The target was a bacterial DUF3077 domain-containing protein.

Target sequence: MDVTPNQLFAFAIYEIRQLLAHHLGSDDNSDPAVKAAAHLAYALHNQADVILQDRTFDPQQAIESLNAIDRMLATNFQARFLQSVSHDA

Starting minibinder sequence: LSKEERERRERKRQADWLNAVKGVIDKIKGKLPKEVAEAIYAIIELMMIIPEKNDTKLFVRTYREKREKYPDSPIKQRALSFMDEFVAQN

Co-folded model of the target and the binder:
Amino acid sequence: MDVTPNQLFAFAIYEIRQLLAHHLGSDDNSDPAVKAAAHLAYALHNQADVILQDRTFDPQQAIESLNAIDRMLATNFQARFLQSVSHDA
Amino acid sequence: LSKEERERRERKRQADWLNAVKGVIDKIKGKLPKEVAEAIYAIIELMMIIPEKNDTKLFVRTYREKREKYPDSPIKQRALSFMDEFVAQN
Repeated sequence: MDVTPNQLFAFAIYEIRQLLAHHLGSDDNSDPAVKAAAHLAYALHNQADVILQDRTFDPQQAIESLNAIDRMLATNFQARFLQSVSHDA
Repeated sequence: LSKEERERRERKRQADWLNAVKGVIDKIKGKLPKEVAEAIYAIIELMMIIPEKNDTKLFVRTYREKREKYPDSPIKQRALSFMDEFVAQN
């Protein structure tokens, strides 16, 4: 049975999500890094679901997820992602 | 846009997103066991080939070359088993 590149991509994302979910330290839900890691796991799961259903990556979901993570970590991953995407338009 | 150009732009968006994910992992890896973080990096680096290569034969060859750079551990073997099996069958 042949696996498509998008299915392979989605299954790899699921593996990353499982590693995050199963191995995060469990005791400090106020730690911004723990919160961001949990949110990333949720975002990865949701993106994999979208890819498997629609066969295409959802950039808006990625943008929203990175925005939330940036607020937790005081980073700029969303802005850097948007800049890269807009240069291709 | 042609079908090929739309697909190339899609692959670039996937690659750019993976780079952002890797950046997030860099920031939070202190909350993970070392071998778990290493497995996540291995998955990211190997899955980066997918959006860069749209030819299965080229993907398989590139994957095999890069896969050898990640020493096996039980966590990596389990985490990469799906991609390893795909490559073995193609």

All structures were predicted, and every binding outcome came from scoring their interfaces rather than from measurement.

## Step 1: G23H

The starting design served as the first parent. G23H added a side chain to binder helix 1, where Gly23 only grazed target Phe77. The variant ranked lower and was dropped. His23 lay against target Phe77 and Arg80 and hydrogen-bonded to the arginine, so the contacts, which increased, did not explain the decline.

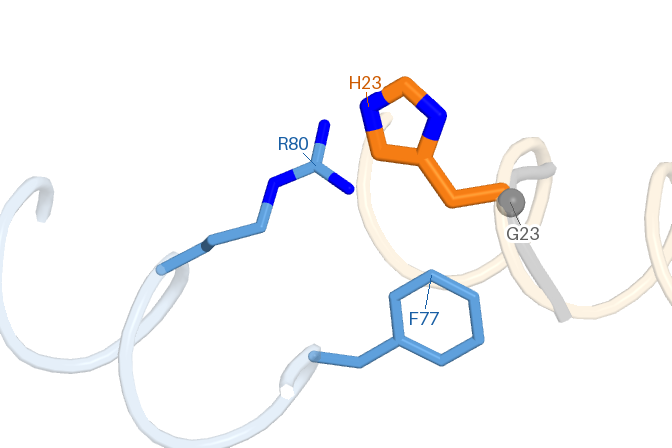
G23H beside target Phe77 and Arg80, with the old residue in gray, the new one in orange and target residues in blue. Only one of the repeated predictions is pictured each time, with dashes for its possible hydrogen bonds; the text goes by what most predictions agree on, which may be fewer bonds.

## Step 2: K12N+F86W

In the binder, Lys12 of helix 1 formed a salt bridge with target Asp88 and a hydrogen bond with Ser84, while Phe86 of helix 4 rested on target Val3 and Leu8. K12N+F86W was predicted to bind more weakly and was not kept. Trp86 retained both neighbors and added a hydrogen bond to the Val3 backbone, but Asn12 scarcely reached Asp88. Loss of the charge pair was a plausible cause, although neither mutation was tested alone.

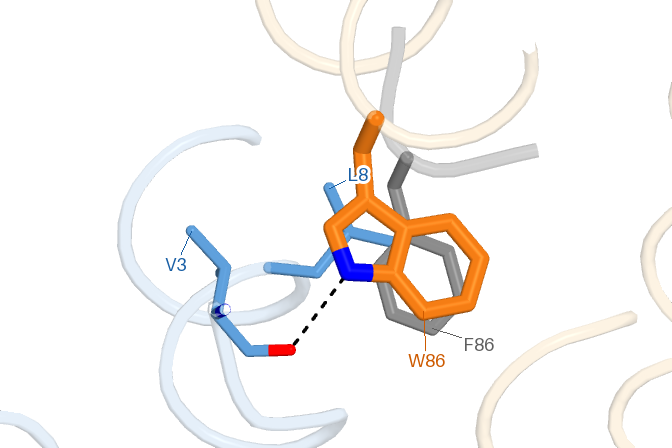
F86W with target Val3 and Leu8.

## Step 3: D16Y

D16Y replaced a helix 1 aspartate that contacted target Phe81 and hydrogen-bonded to Ser84. The rank was essentially unchanged, and the parent stayed. Tyr16 extended the contact to target Val85 and Asp88 and moved the hydrogen bond to Asp88. Contacts lost between binder helix 2 and target Phe9 and Ile13 may have offset the longer reach.

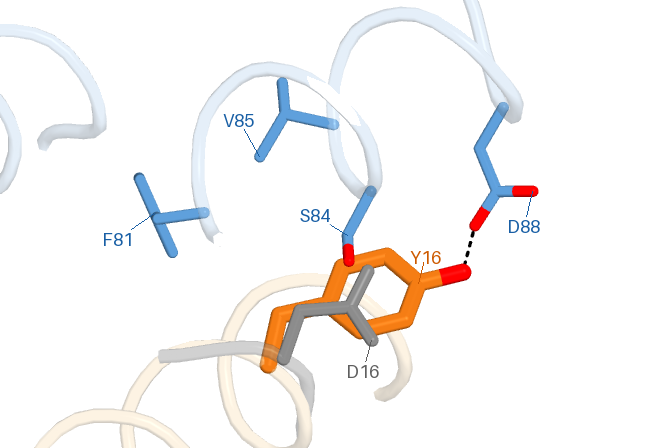
D16Y with target Phe81, Ser84, Val85 and Asp88.

## Step 4: V24F

V24F enlarged a helix 1 valine seated among target Leu40, Ile69 and Phe77. The variant was far inferior by the score and was discarded. Phe24 reached target Ala36, Ala37 and Leu73 but left Phe77. Meanwhile, binder Ile28 lost Ala37 and Leu73, and binder Ile25 lost Leu40. The ring was probably too large for this hydrophobic site and displaced its own neighbors.

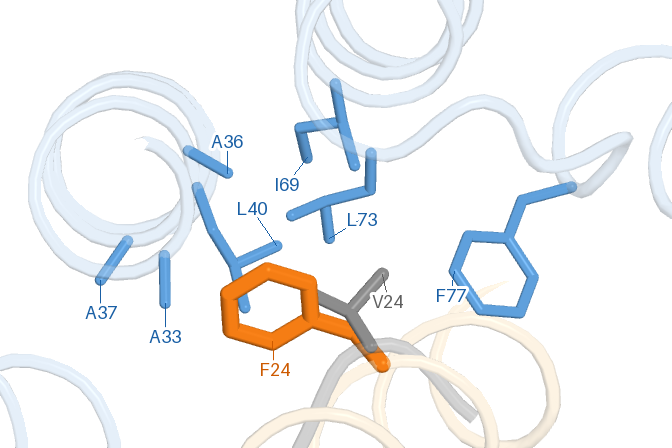
V24F among target Ala33, Ala36, Ala37, Leu40, Ile69, Leu73 and Phe77.

## Step 5: E10D

E10D shortened a helix 1 glutamate that lay against target Phe57 and hydrogen-bonded to its backbone. The variant ranked about level with the parent and was not adopted. Asp10 made only a glancing contact with target Thr56, which suggested that the lost interactions had contributed little.

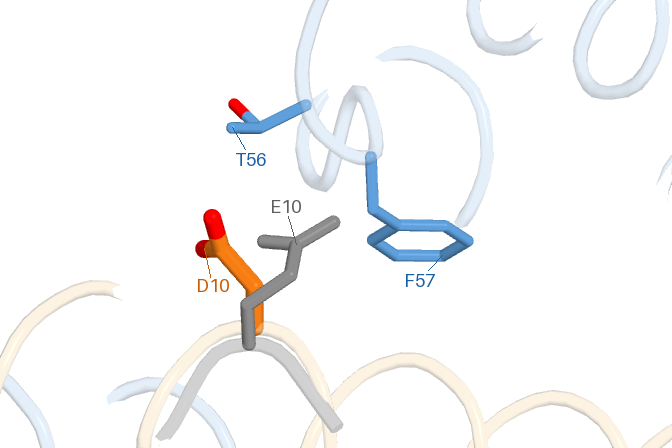
E10D near target Thr56 and Phe57.

## Step 6: V24D+M47W

This step altered binder Val24, next to target Leu40, Ile69 and Phe77, and binder Met47 in helix 2, which covered target Phe9, Ala12 and Ile13. V24D+M47W was predicted to bind much more weakly and was rejected. The complex could not be modelled reliably, leaving the new contacts unknown. Burying a carboxylate among nonpolar side chains is costly, and the tryptophan may have crowded its site, but the two effects could not be separated.

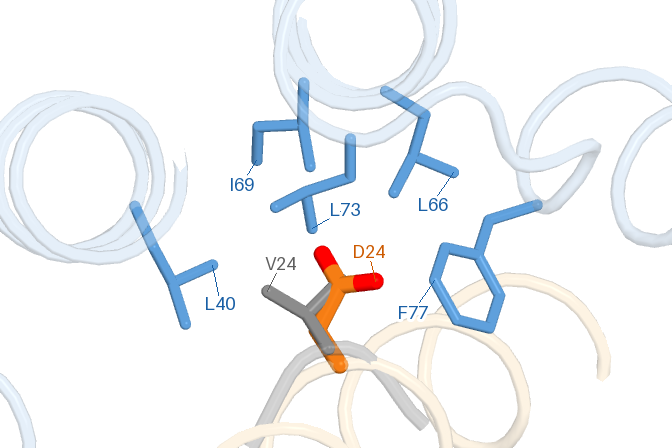
V24D, with the variant overlaid on the parent's pose, among target Leu40, Leu66, Ile69, Leu73 and Phe77.

## Step 7: V24R

V24R put a long, positive side chain in place of the same valine, facing target Leu40, Ile69 and Phe77. It ranked far lower, and the parent was retained. Again, the binder's placement was too uncertain to assign contacts. Together, the variants at position 24 suggested a site suited to a compact, nonpolar residue and intolerant of bulk or charge.

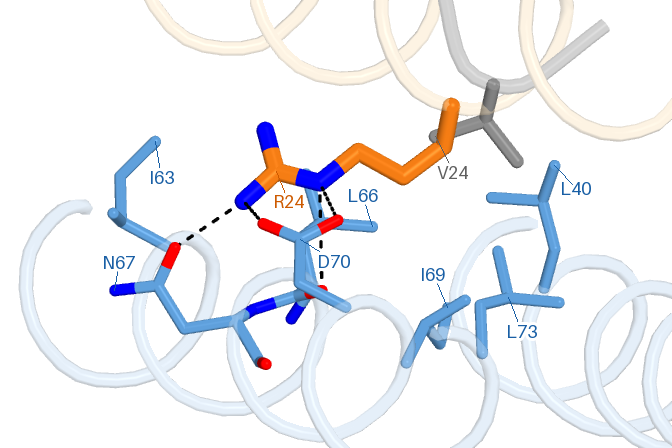
V24R with target Leu40, Ile63, Leu66, Asn67, Ile69, Asp70 and Leu73.

## Step 8: I40L

Binder Ile40, in helix 2, was nestled against target Ile16, Leu19 and Leu20, and I40L exchanged it for its isomer. The mutation was expected to hurt binding severely and was not kept. Leu40 touched only Ile16, and binder helix 1 lost packing against target Phe9, Leu20 and Phe57. Because the two side chains share size and nonpolar character, the position of the branch probably determined the fit.

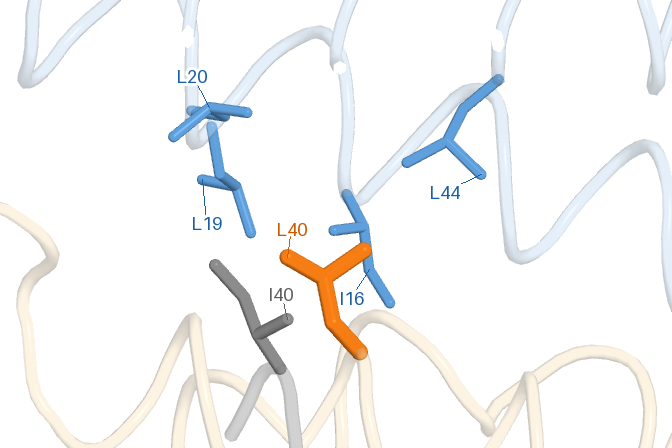
I40L with target Ile16, Leu19, Leu20 and Leu44.

## Step 9: L32M+F82V

Binder Leu32, in the loop after helix 1, contacted target Leu20, His23 and Leu24, and binder Phe82 in helix 4 spanned target Val3, Leu8 and Phe11. L32M+F82V ranked lower and was set aside. Met32 kept only Leu24, and Val82 only Phe11. Thinner hydrophobic packing at either site or both likely outweighed gains elsewhere, including a salt bridge from binder Arg67 to target Glu15.

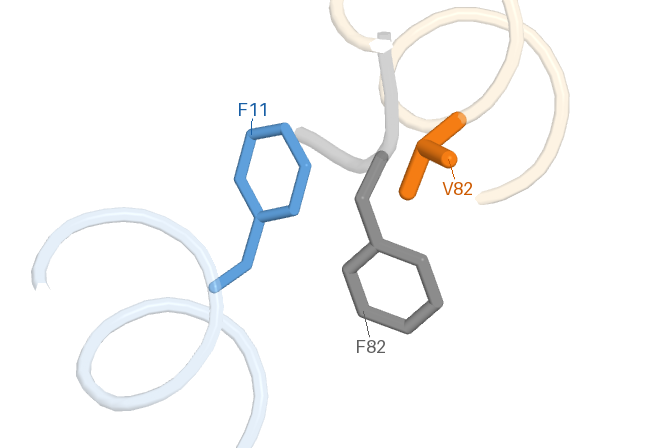
F82V beside target Phe11, with the parent overlaid on the new pose.

## Step 10: W17Y+R78H

Binder Trp17, in helix 1, contacted target Ile13, Leu44, Gln47, Phe57, Ala62 and Phe81, whereas binder Arg78 in helix 4 just brushed target Glu15. W17Y+R78H was predicted to bind more tightly and became the parent.

Tyr17 kept only Leu44, Phe57 and Ala62, and His78 remained at the fringe of Glu15. Binder Glu10 gained a hydrogen bond to target Thr56, and binder Pro33 met target His23. In helix 2, Met47 traded target Ile13 for Leu8, while Ile50 drew away from target Pro5 and Leu8. The smaller ring may have let the helices settle differently, but the gain could not be assigned to either mutation.

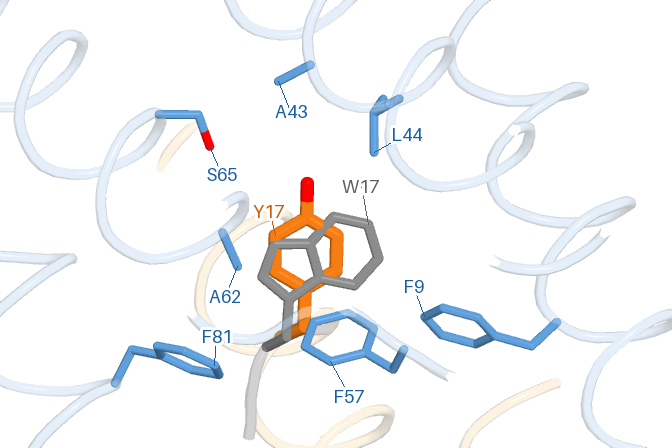
W17Y among target Phe9, Ala43, Leu44, Phe57, Ala62, Ser65 and Phe81.

## Step 11: P71K

P71K replaced a proline in the loop between binder helices 3 and 4 that had no persistent contact with the target. The variant was superior by the score and became the parent, with W17Y+R78H retained. Lys71 made no lasting contact either, and the only addition at the interface was a close approach of binder Asp16 to the similarly charged target Asp88. The contacts did not explain the gain, which may have arisen indirectly through loop shape or overall charge.

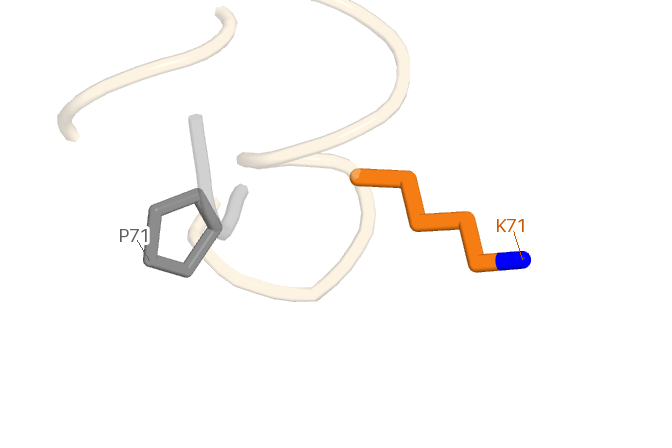
P71K, with the previous parent overlaid on the new pose and no target residue near enough to draw.

## Step 12: E10G

E10G removed the side chain of binder Glu10, which now lay along target Thr56 and Phe57 and hydrogen-bonded to the latter's backbone. Predicted binding was about the same, and the parent stayed. Gly10 had no stable contact with the target. As with E10D, these interactions with a target loop appeared dispensable.

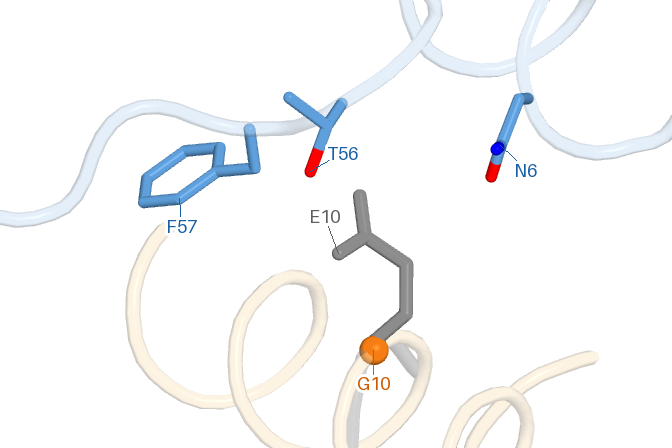
E10G near target Asn6, Thr56 and Phe57.

## Step 13: D16Y+K27Y

In binder helix 1, Asp16 contacted target Phe81 and Ser84 and sat close to Asp88, while Lys27 leaned on target Thr75 and Phe77. D16Y+K27Y was comparable by the score and was not carried forward. Tyr16 again reached target Val85 and hydrogen-bonded to Asp88, Tyr27 exchanged target Phe77 for Leu73, and binder Lys12 lost its hydrogen bond to Ser84. Since D16Y alone had also been neutral, both mutations may have swapped contacts of similar value.

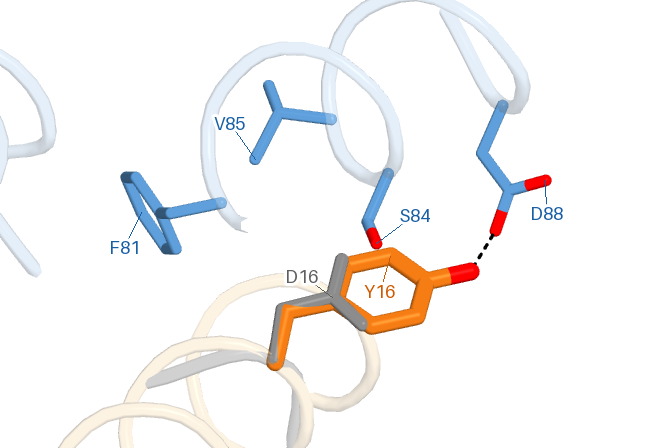
D16Y in the double mutant, with target Phe81, Ser84, Val85 and Asp88.

## Step 14: E85G

E85G stripped the side chain from a helix 4 glutamate resting on target Val3. The rank hardly moved, so the parent was unchanged. Gly85 only skimmed Val3, suggesting that this contact with the target's N-terminal loop mattered little.

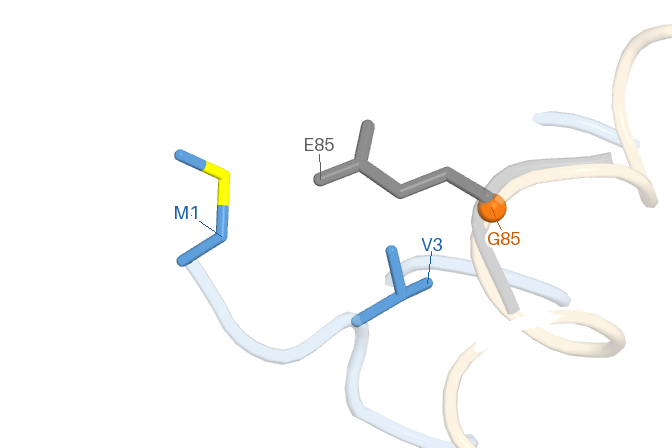
E85G near target Met1 and Val3.

## Step 15: Q14W

Q14W replaced a helix 1 glutamine that hydrogen-bonded to target Asn6 and touched Phe9. It was expected neither to help nor to hurt and was not adopted. Trp14 preserved both interactions and also reached target Phe57. The site evidently had room for a large ring, although the added contact brought no computed benefit.

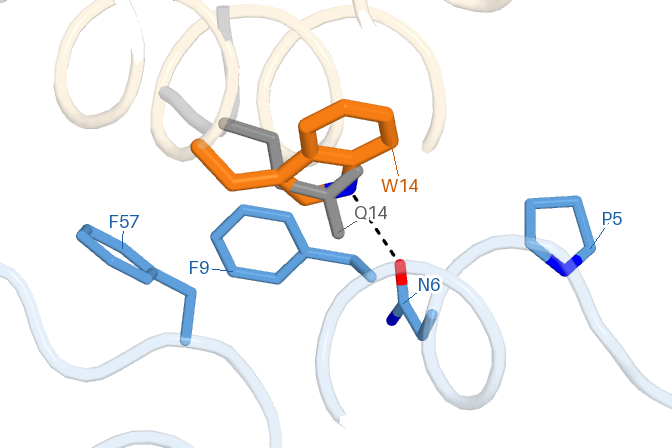
Q14W with target Pro5, Asn6, Phe9 and Phe57.

## Step 16: V36Y+A79F

Binder Val36 in helix 2 and Ala79 in helix 4 both abutted target Leu19, and Val36 also met target His23. V36Y+A79F was predicted to bind more weakly and was dropped. Tyr36 kept Leu19 but left His23 to hydrogen-bond with target His22, while Phe79 lost Leu19 and only grazed target Glu15. Binder Lys12 also lost some contact with target Ser84 and Asp88. One or both rings may have been too bulky for the space around Leu19.

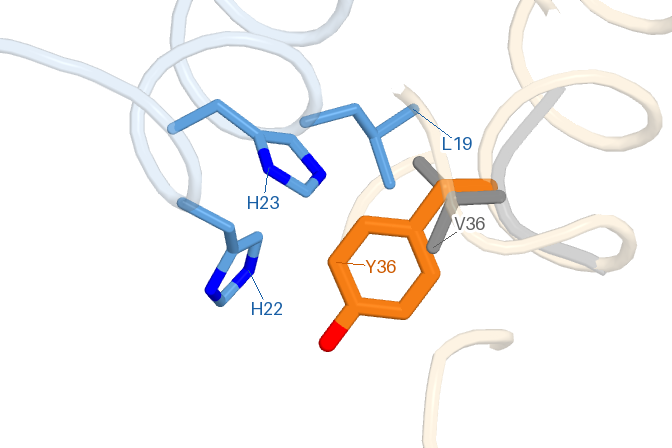
V36Y with target Leu19, His22 and His23.

## Step 17: I50F

I50F enlarged a helix 2 isoleucine that by now had only marginal contact with target Pro5 and Leu8. The variant ranked alongside the parent and was not kept. Phe50 restored packing against Leu8, perhaps redundantly, since binder Met47, Phe59, Phe82 and Phe86 already surrounded that residue.

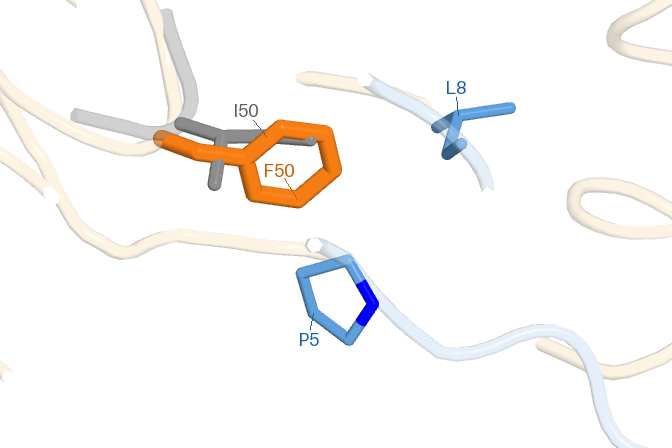
I50F near target Pro5 and Leu8.

## Final design and target preferences

The best design carried W17Y+P71K+R78H and ranked far higher than the start, with a confidently predicted interface.

Final sequence: LSKEERERRERKRQADYLNAVKGVIDKIKGKLPKEVAEAIYAIIELMMIIPEKNDTKLFVRTYREKREKYKDSPIKQHALSFMDEFVAQN

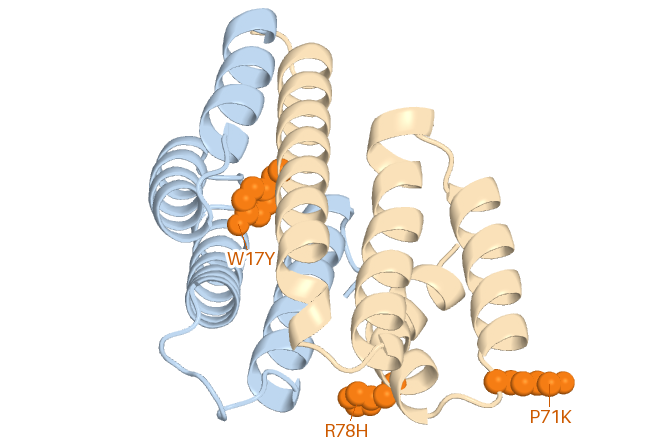
The final complex, with the target in pale blue, the binder in pale orange and side chains that differ from the start as orange spheres.

The predictions favored a closely fitted, largely hydrophobic interface. On binder helix 1, Tyr17 lay against target Leu44, Phe57 and Ala62, and compact Val24 fitted among target Leu40, Ile69 and Phe77, flanked by binder Val21 and Ile28. On helix 2, β-branched Ile40 covered target Ile16, Leu19 and Leu20. Evidence was strongest for Val24 and Ile40, where single mutations caused large declines. Paired mutations gave more tentative support to tyrosine at binder position 17, leucine at 32, methionine at 47, phenylalanine at 82, small nonpolar residues at 36 and 79, and a positive charge at 12 opposite target Asp88.

Binder positions 10, 14, 16, 27, 50 and 85 tolerated the substitutions tried without gain, whereas lysine was preferred to proline at 71, away from the interface. The predictions disfavored charge or an aromatic ring at 24, altered branching at 40 and histidine at 23, and they did not reward a larger side chain merely for touching more of the target.